# Fitting an antibody to the helices and loops of Methyltransferase type 11

How does an antibody cover a surface where oily side chains sit beside charged groups and exposed backbone? This site on Methyltransferase type 11 poses that problem: burying hydrocarbon is usually favorable, but a polar group stripped of water needs a new partner. All structures and binding outcomes here come from computation, and none is measured.

Target sequence: MNLEIFKTNVETQEQANYLLRLLQHCISDCPISFDLQDSNRILRVHTNREISEVVCSLFVKQGFHCQKL

Starting antibody Fv: VH: EVQLVQSGAEVKKPGSSVKVSCKASGGIFRDHDISWVRQAPGQGLEWMGVIFLEVGRTNYAQKFQGRVTITADESTSTAYMELSSLRSEDTAVYYCARMLDRNTPDRRPYWGQGTLVTVSS VL: NFMLTQPHSVSESPGKTVTISCTRSSGNIGFFNVQWYQQRPGSAPTTVIYEGNKRPSGVPDRFSGSIDSSSNSASLTISGLKTEDEADYYCQSFDISNIARVFGGGTKLTVL

This is the structural model for those sequences.
């Protein structure tokens, strides 16, 4: 299981909670967490799958930026 | 134990609106994601939308965008689905459902009993 | 946009095993949660599989789910068939572009 890390522009806990619910709804076999205290607003995803395009597509559709680090 | 109980059958005229209720009991209401799914006579299941009660957000299937409104009243533990500009093709049984997800405490899925909405002149 | 294609009907004898397929037309089915629903005539659907291969509490272990990424399909397998398993079965996956759930067309299972 690999750790994928993303830089985001998510600003509020409300936004993070909603995106987390959407991700959990779609891909629930991996732990997902936000670190909004990090200046890069870090999203962490633990997965066996190469999912960066799926994650970033969801963020863009919700009006956010997401870049795999 | 979660139970979903829906309002009774309705007969509506084309061009009108219908509002179906879905009362949830058991568990903490805000922990539910309530989806609405319909089934026209002799047809399969069609997802309409969801309300994520914990975060107070909705998402609608593209086909219903602009005609469907999903709401909730926490004080009565009731979700609602309103479908406007009704046509005969909207005749269906409408279900509310808690579809299983990882944040639901007991992870048990529940479906309401269904509400028949008949649209006829 | 994508479709989930299921066989229209399947049949098998009591005590035997049946597999119902669910093929996704585009996008990798393995990236998304897949659910299976059972609907007996005149009744509301119930969930028999979630997250591709997990059973809700109360669902018998003779129901199992699997994902095959090479064929881009999910499968519901029912072993030890019982007459009470006669129902319509729907698969369901997620359309991330529209943030929506998509159902397959349904499969009528007959137990003869």
């Amino acid at each position: 299981m690999n750790l994928e890390i993303f830089k985001t522009n998510v600003e509020t806990q409300e936004q993070a909670n909603y995106l987390l619910r959407l991700l959990q709804h779609c891909i629930s076999d991996c732990p997902i967490s936000f670190d909004l205290q990090d200046s890069n607003r870090i999203l962490r995803v633990h997965t066996n799958r190469e999912i960066s395009e799926v994650v970033c597509s969801l963020f863009v559709k919700q009006g956010f930026h997401c870049q795999k680090l | 134990e979660v139970q979903l109980v829906q309002s009774g059958a309705e007969v509506k005229k084309p061009g009108s609106s219908v509002k179906v209720s879905c009362k949830a009991s058991g568990g903490i209401f805000r922990d539910h994601d309530i989806s609405w799914v319909r089934q026209a006579p002799g047809q399969g299941l069609e997802w309409m939308g969801v309300i994520f009660l914990e975060v107070g957000r909705t998402n609608y299937a593209q086909k219903f965008q602009g005609r469907v409104t999903i709401t909730a009243d926490e004080s009565t533990s009731t979700a609602y689905m309103e479908l406007s500009s009704l046509r005969s093709e909207d005749t269906a049984v409408y279900y509310c459902a808690r579809m299983l997800d990882r944040n639901t405490p007991d992870r048990r899925p529940y479906w309401g009993q269904g509400t028949l909405v008949t649209v006829s002149s | 946009n994508f479709m989930l294609t299921q066989p229209h009907s399947v049949s098998e004898s009591p005590g035997k095993t049946v597999t119902i397929s669910c093929t996704r037309s585009s996008g990798n089915i393995g990236f998304f949660n897949v659910q299976w629903y059972q609907q007996r005539p005149g009744s509301a659907p119930t969930t028999v599989i979630y997250e591709g291969n997990k059973r809700p509490s109360g669902v018998p272990d003779r129901f199992s789910g699997s994902i095959d990424s090479s064929s881009n399909s999910a499968s519901l397998t029912i072993s030890g068939l019982k007459t009470e398993d006669e129902a319509d079965y729907y698969c369901q996956s997620f359309d991330i572009s529209n943030i929506a759930r998509v159902f397959g067309g349904g499969t009528k299972l007959t137990v003869l």

Numbering is sequential along each chain. Antibody residues carry VH or VL, and unprefixed residues are the target's. Each candidate is compared with the parent sequence, the best design so far.

## CDR-L1 and the heavy-chain contact at Y18

Q: VL F32, in CDR-L1, rests against V54. Would swapping the parent sequence for the VL F32→G candidate improve predicted binding?

A: Yes, an improvement, and the mutation is kept. The glycine only grazes H25 and C26, but the antibody shifts: VH D33 now hydrogen-bonds to H25, VH L100 meets that same histidine, and the VH D31 backbone bonds to R21. Removing the ring may let the whole antibody seat better.

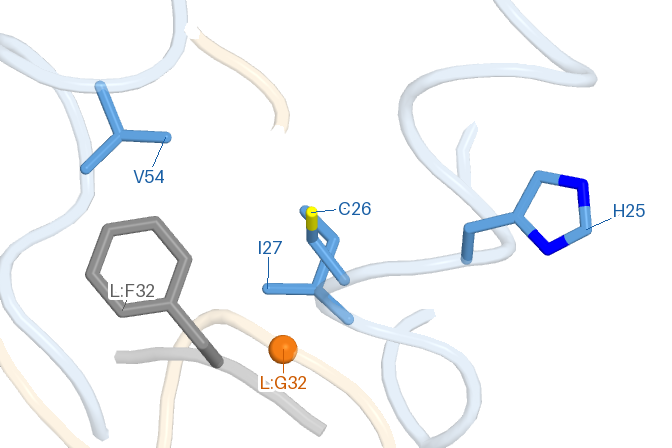
VL F32→G near H25, C26 and V54, with the old side chain gray, the new one orange and target residues blue. In every panel, a dashed line is a polar contact in that particular model; the text goes by what most predictions agree on, which may be fewer bonds.

Q: VH R57, in CDR-H2, lies against Y18. Does VH R57→M raise, lower or preserve predicted binding?

A: It lowers it. Methionine still touches Y18, while VL N33 trades its bonds to the Q24 and H25 backbone for one to C26. Arginine's flat, charged tip may suit the aromatic ring better.

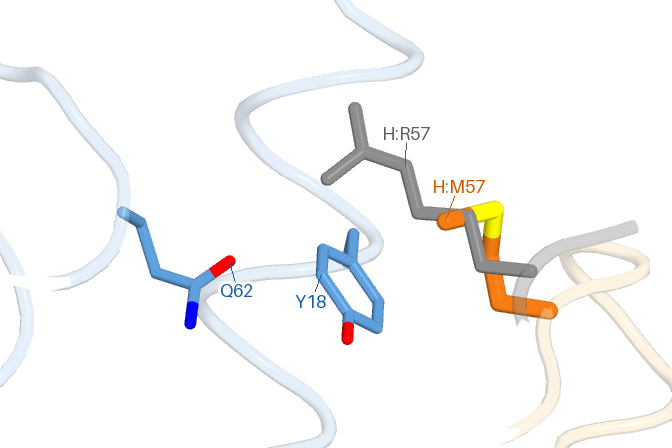
VH R57→M with target Y18 and Q62.

Q: VL N33, in CDR-L1, hydrogen-bonds to S28 and the backbone of Q24 and H25. Does modelled binding survive VL N33→Y intact?

A: No, it weakens. Tyrosine reaches D29 but gives up those side-chain bonds, and VH D33 loses its bond to H25. A compact amide probably fits the end of this helix better than a bulky ring.

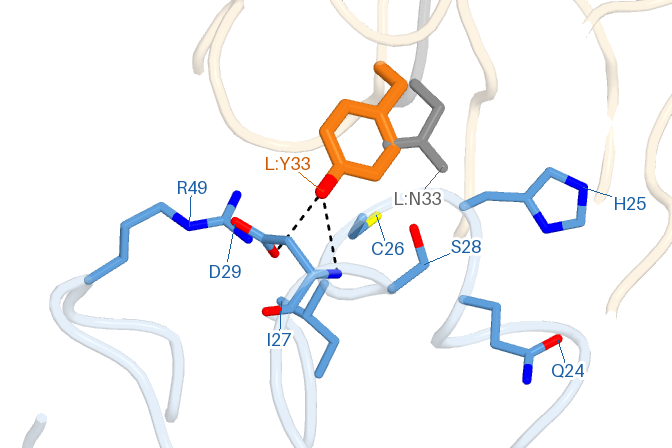
VL N33→Y beside the target stretch from Q24 to D29.

Q: VH R57 touches Y18, VL F31 covers I27, R49, I51 and V54, and VL N33 bonds to the helix end. Does VH R57→K/VL F31→W/VL N33→Y make a better or a worse binder?

A: A worse binder, by prediction. Lysine stays on Y18, tryptophan retains only V54, and tyrosine again reaches D29. The tyrosine is a suspect, having hurt on its own, but the three effects cannot be separated.

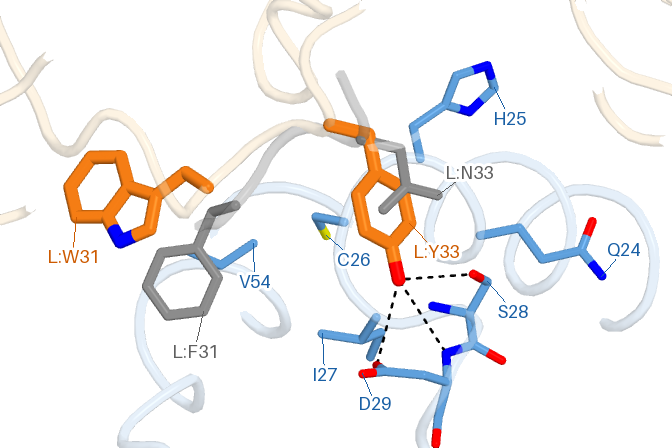
VL F31→W/VL N33→Y with target Q24 through D29 and V54.

Q: The parent sequence still has VL F31 against I27, R49, I51 and V54. Good or bad for predicted binding: VL F31→G?

A: Good, and it carries forward. Glycine merely brushes that patch, while VH D33 and VH F52 settle against H25 and VL N33 exchanges bonds at Q24 and H25 for a backbone bond to C26. The benefit may come from these adjustments elsewhere.

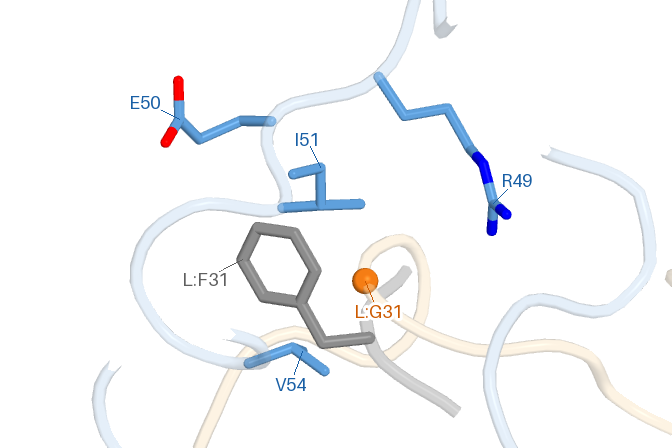
VL F31→G near R49, E50, I51 and V54, with the old binder laid onto the new pose.

## Around R21 and the rim of the site

Q: VH D33, in CDR-H1, forms a salt bridge with R21 and a hydrogen bond with H25. Is the VH D33→Q candidate expected to keep, gain or lose binding?

A: Likely to lose binding, and by a large margin. Glutamine makes only glancing contact with H25, and R21 loses both this salt bridge and its bond to the VH D31 backbone. A short, negative side chain seems suited to serving R21 and H25 together.

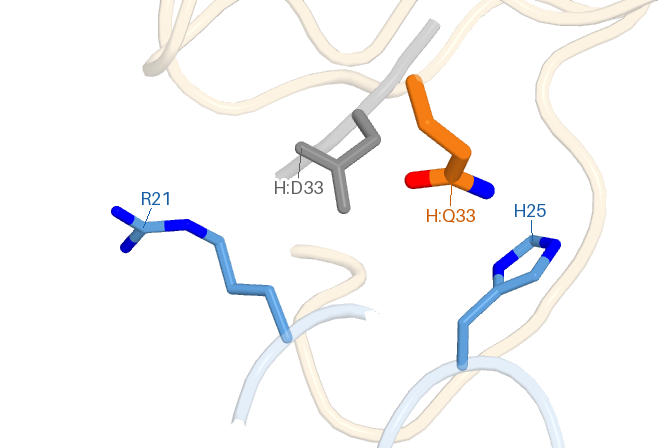
VH D33→Q with target R21 and H25.

Q: VH E54, in CDR-H2, also forms a salt bridge with R21. Would trading the parent sequence for VH E54→Y improve predicted binding?

A: No, it is a lateral change, and glutamate stays. Tyrosine finds no lasting contact. This bridge appears dispensable, perhaps because VH D33 already pairs with the arginine.

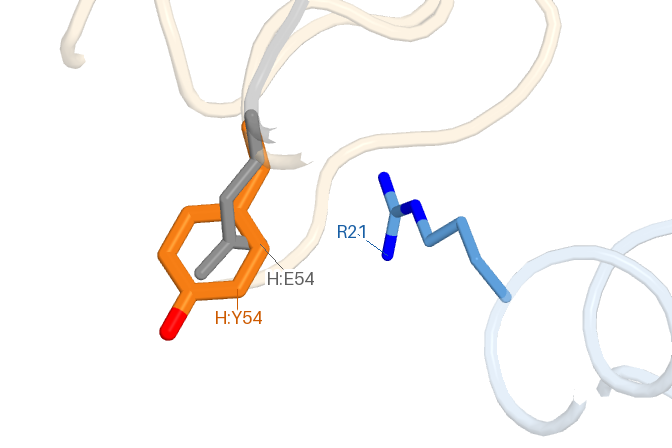
VH E54→Y with target R21.

Q: VL G31 skims the patch that includes R49, E50, I51 and V54. Does VL G31→E raise, lower or preserve computed binding?

A: It lowers it. Glutamate leans on I51 without forming a salt bridge to R49, and VL I96 leaves L23 and L58. An unpaired charge near hydrophobic residues and E50 is a plausible cost.

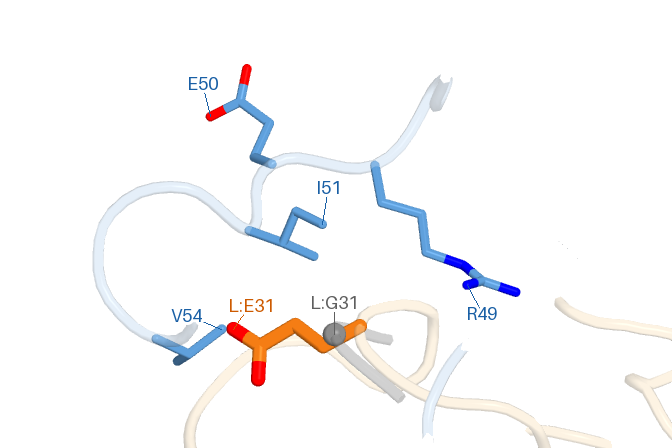
VL G31→E with target R49, E50, I51 and V54.

Q: VH R57 still rests on Y18. Does predicted binding come through VH R57→H intact?

A: No, it weakens. Histidine touches Y18 and even hydrogen-bonds to it, but VL I96 again loses L23 and L58. Together with the methionine result, this suggests that arginine's reach or charge matters more than an added bond.

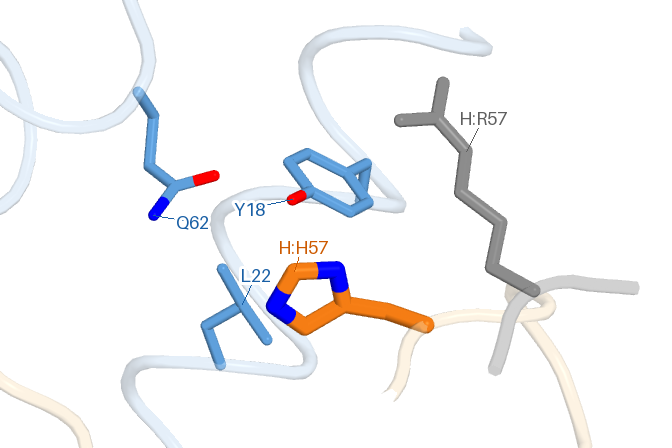
VH R57→H with target Y18, L22 and Q62.

## The loops around H25 and S28

Q: VH R102, in CDR-H3, touches Q24. In CDR-L3, VL S97 hydrogen-bonds to S57, and VL R101 has no stable target partner. Does VH R102→F/VL S97→L/VL R101→F give a better or a worse binder?

A: A better binder in the prediction, and all three mutations are kept. VH F102 spreads across R21, Q24, H25 and S28, and VL F101 meets H25. VL L97 lies against S57 and L58, its backbone bonding to K61. Added nonpolar burial probably helps, though no single mutation can take the credit.

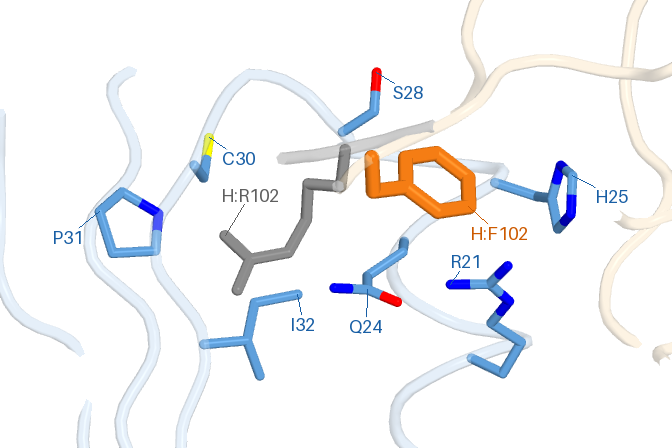
VH R102→F with target residues including R21, Q24, H25 and S28.

Q: VH F52, in CDR-H2, sits against L22 and H25. Good or bad for modelled binding: VH F52→Y?

A: Bad. The ring now touches Y18 and L22, and H25 loses its packing against this residue, VH D33 and VH F102. Making room for the hydroxyl may disturb the cluster around the histidine.

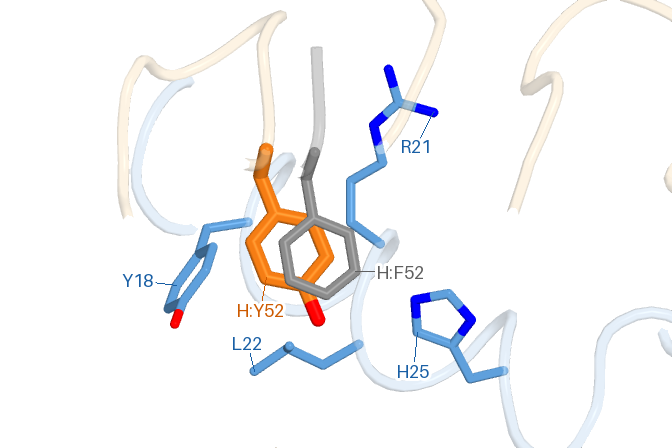
VH F52→Y with target Y18, R21, L22 and H25.

Q: VH F102 covers R21, Q24, H25 and S28, while VL N33 bonds to H25, C26, S28 and R49. VL P56, in CDR-L2, makes no sustained contact. Should we expect VH F102→R/VL N33→Y/VL P56→A to keep, gain or lose binding?

A: Likely to lose it. Arginine retains only Q24 and S28, tyrosine lies on C26, I27 and S28 without asparagine's bonds, and alanine remains unengaged. Lost packing and lost hydrogen bonds could both contribute.

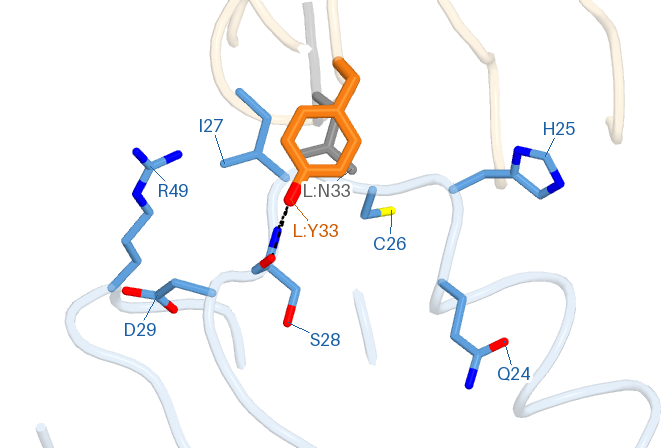
VL N33→Y with target Q24 through D29 and R49.

Q: VH R107, in CDR-H3, hydrogen-bonds to the S28 backbone. Would adopting VH R107→Y improve predicted binding?

A: No, a setback. Tyrosine touches S28 without that bond, and VL N33 loses its bond to the H25 backbone. Simple contact apparently cannot replace a well-placed hydrogen-bond donor here.

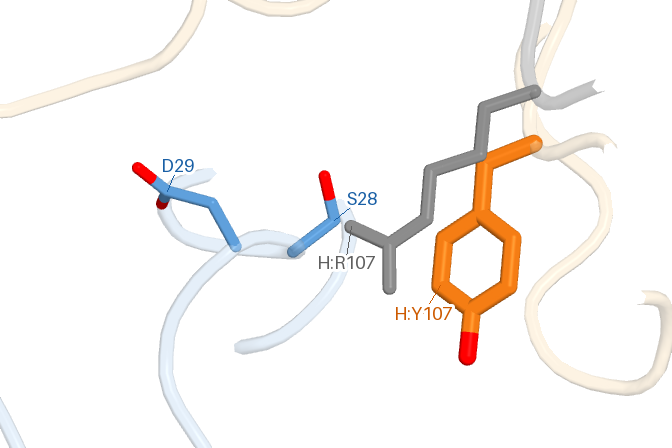
VH R107→Y with target S28 and D29.

## The light-chain face of the interface

Q: VL I96, in CDR-L3, nestles among L22, L23, C26 and L58. Does VL I96→D raise, lower or preserve predicted binding?

A: It lowers it. Aspartate keeps C26 and L58 but loses L22 and L23, and VH F102 slips off H25 and S28. Taking a carboxylate out of water into this oily patch is probably costly.

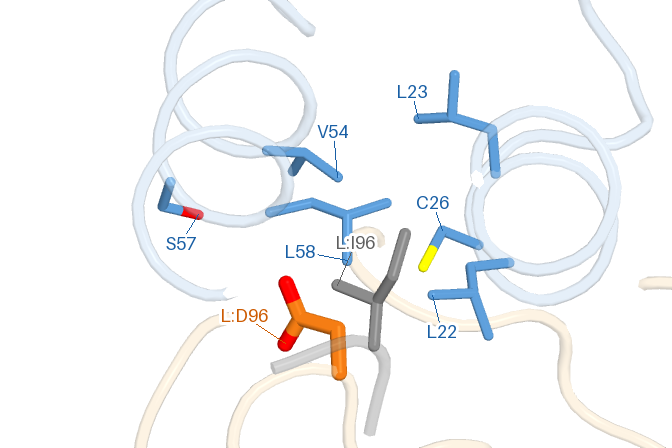
VL I96→D near target L22, L23, C26 and L58.

Q: VL G31 now only brushes C26. Does computed binding survive VL G31→F, a return to the starting residue?

A: Yes, and it improves, so phenylalanine is kept. The ring covers C26, I27, R49, I51 and V54, and VL G32 gains a backbone bond to C26. Removing this ring helps before the CDR-H3 and CDR-L3 mutations, and restoring it helps after them, so its value seems to depend on how the other loops sit.

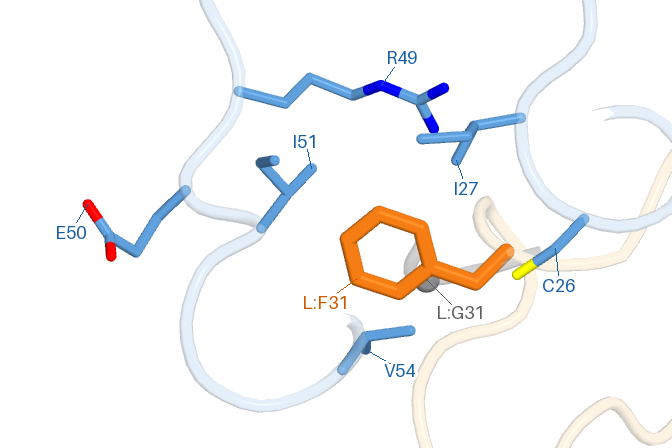
VL G31→F near target C26, I27, R49, I51 and V54.

Q: VL F101 leans on H25. Does VL F101→S turn the parent sequence into a better or a worse binder?

A: A worse binder, as modelled. Serine holds no lasting contact, and VL G32 loses its bond to C26. Although VH F52 returns to H25, it does not appear to make up for the missing ring.

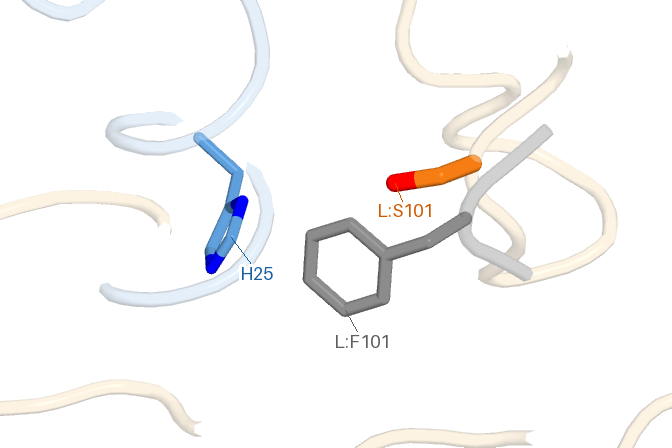
VL F101→S with target H25.

Q: VL I99, in CDR-L3, touches L22. Good or bad for predicted binding: VL I99→A?

A: Neither, and the parent sequence keeps isoleucine. Alanine still reaches L22, which suggests that the extra bulk adds little.

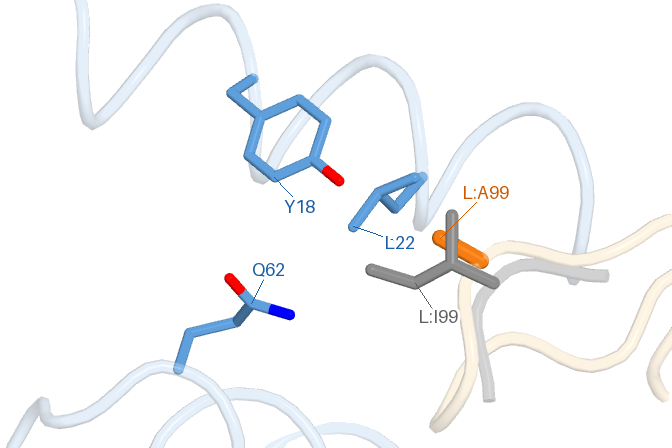
VL I99→A with target Y18, L22 and Q62.

Q: VH N103 in CDR-H3 grazes R21, VL E51 in CDR-L2 hydrogen-bonds to S28, and VL I99 meets L22. Is VH N103→H/VL E51→F/VL I99→Q expected to keep, gain or lose binding?

A: Likely to lose binding. Histidine bonds to R21, while VH F102 loses contact with that arginine. The new phenylalanine rests on S28 and D29 without glutamate's bond, and glutamine brings a polar group near L22. Any of these could be responsible.

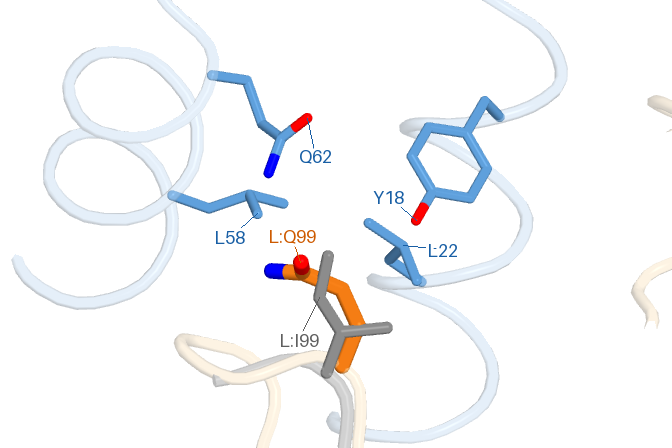
VL I99→Q with target Y18, L22, L58 and Q62.

## The whole interface

The best design overall is the VL G31→F candidate, which differs from the start by VH R102→F/VL F32→G/VL S97→L/VL R101→F. It is predicted to bind far better than the start, and its interface is modelled with confidence.

Final sequence: VH: EVQLVQSGAEVKKPGSSVKVSCKASGGIFRDHDISWVRQAPGQGLEWMGVIFLEVGRTNYAQKFQGRVTITADESTSTAYMELSSLRSEDTAVYYCARMLDFNTPDRRPYWGQGTLVTVSS VL: NFMLTQPHSVSESPGKTVTISCTRSSGNIGFGNVQWYQQRPGSAPTTVIYEGNKRPSGVPDRFSGSIDSSSNSASLTISGLKTEDEADYYCQSFDILNIAFVFGGGTKLTVL

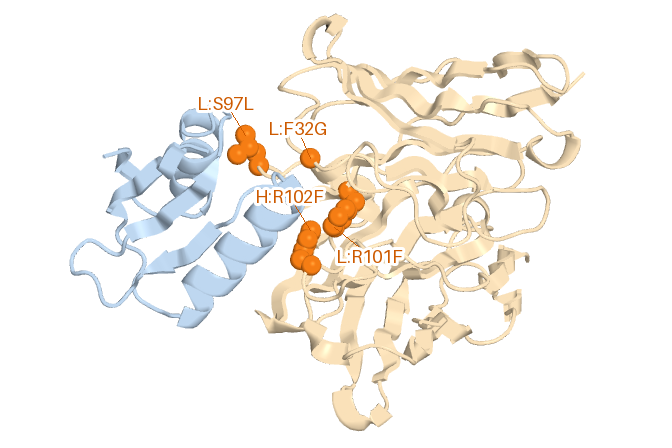
The whole final complex, with the target pale blue, the binder pale orange and side chains that differ from the start as orange spheres.

So what does this target want? At its polar groups, the predictions favor closely matched partners: aspartate at VH 33 for R21 and H25, and asparagine at VL 33 for the helix end and S28, with glycine beside it at VL 32. They also prefer arginine at VH 57, against Y18, and at VH 107, although the latter's bond to S28 is absent from the final model.

For packing, they favor phenylalanine at VH 52 and VL 101, and isoleucine at VL 96 among the target's leucines. VH F102 and VL L97 have support only from combined mutations, and phenylalanine at VL 31 is preferred only once the CDR-H3 and CDR-L3 mutations are in place. VH 54 tolerates tyrosine, and VL 99 tolerates alanine.

The predictions argue most strongly against exchanging the VH 33 carboxylate for glutamine's neutral amide. They also discourage acidic side chains at VL 31 and VL 96, serine at VL 101, and tyrosine at VL 33, VH 52 or VH 107, where the new contacts come at the expense of existing ones.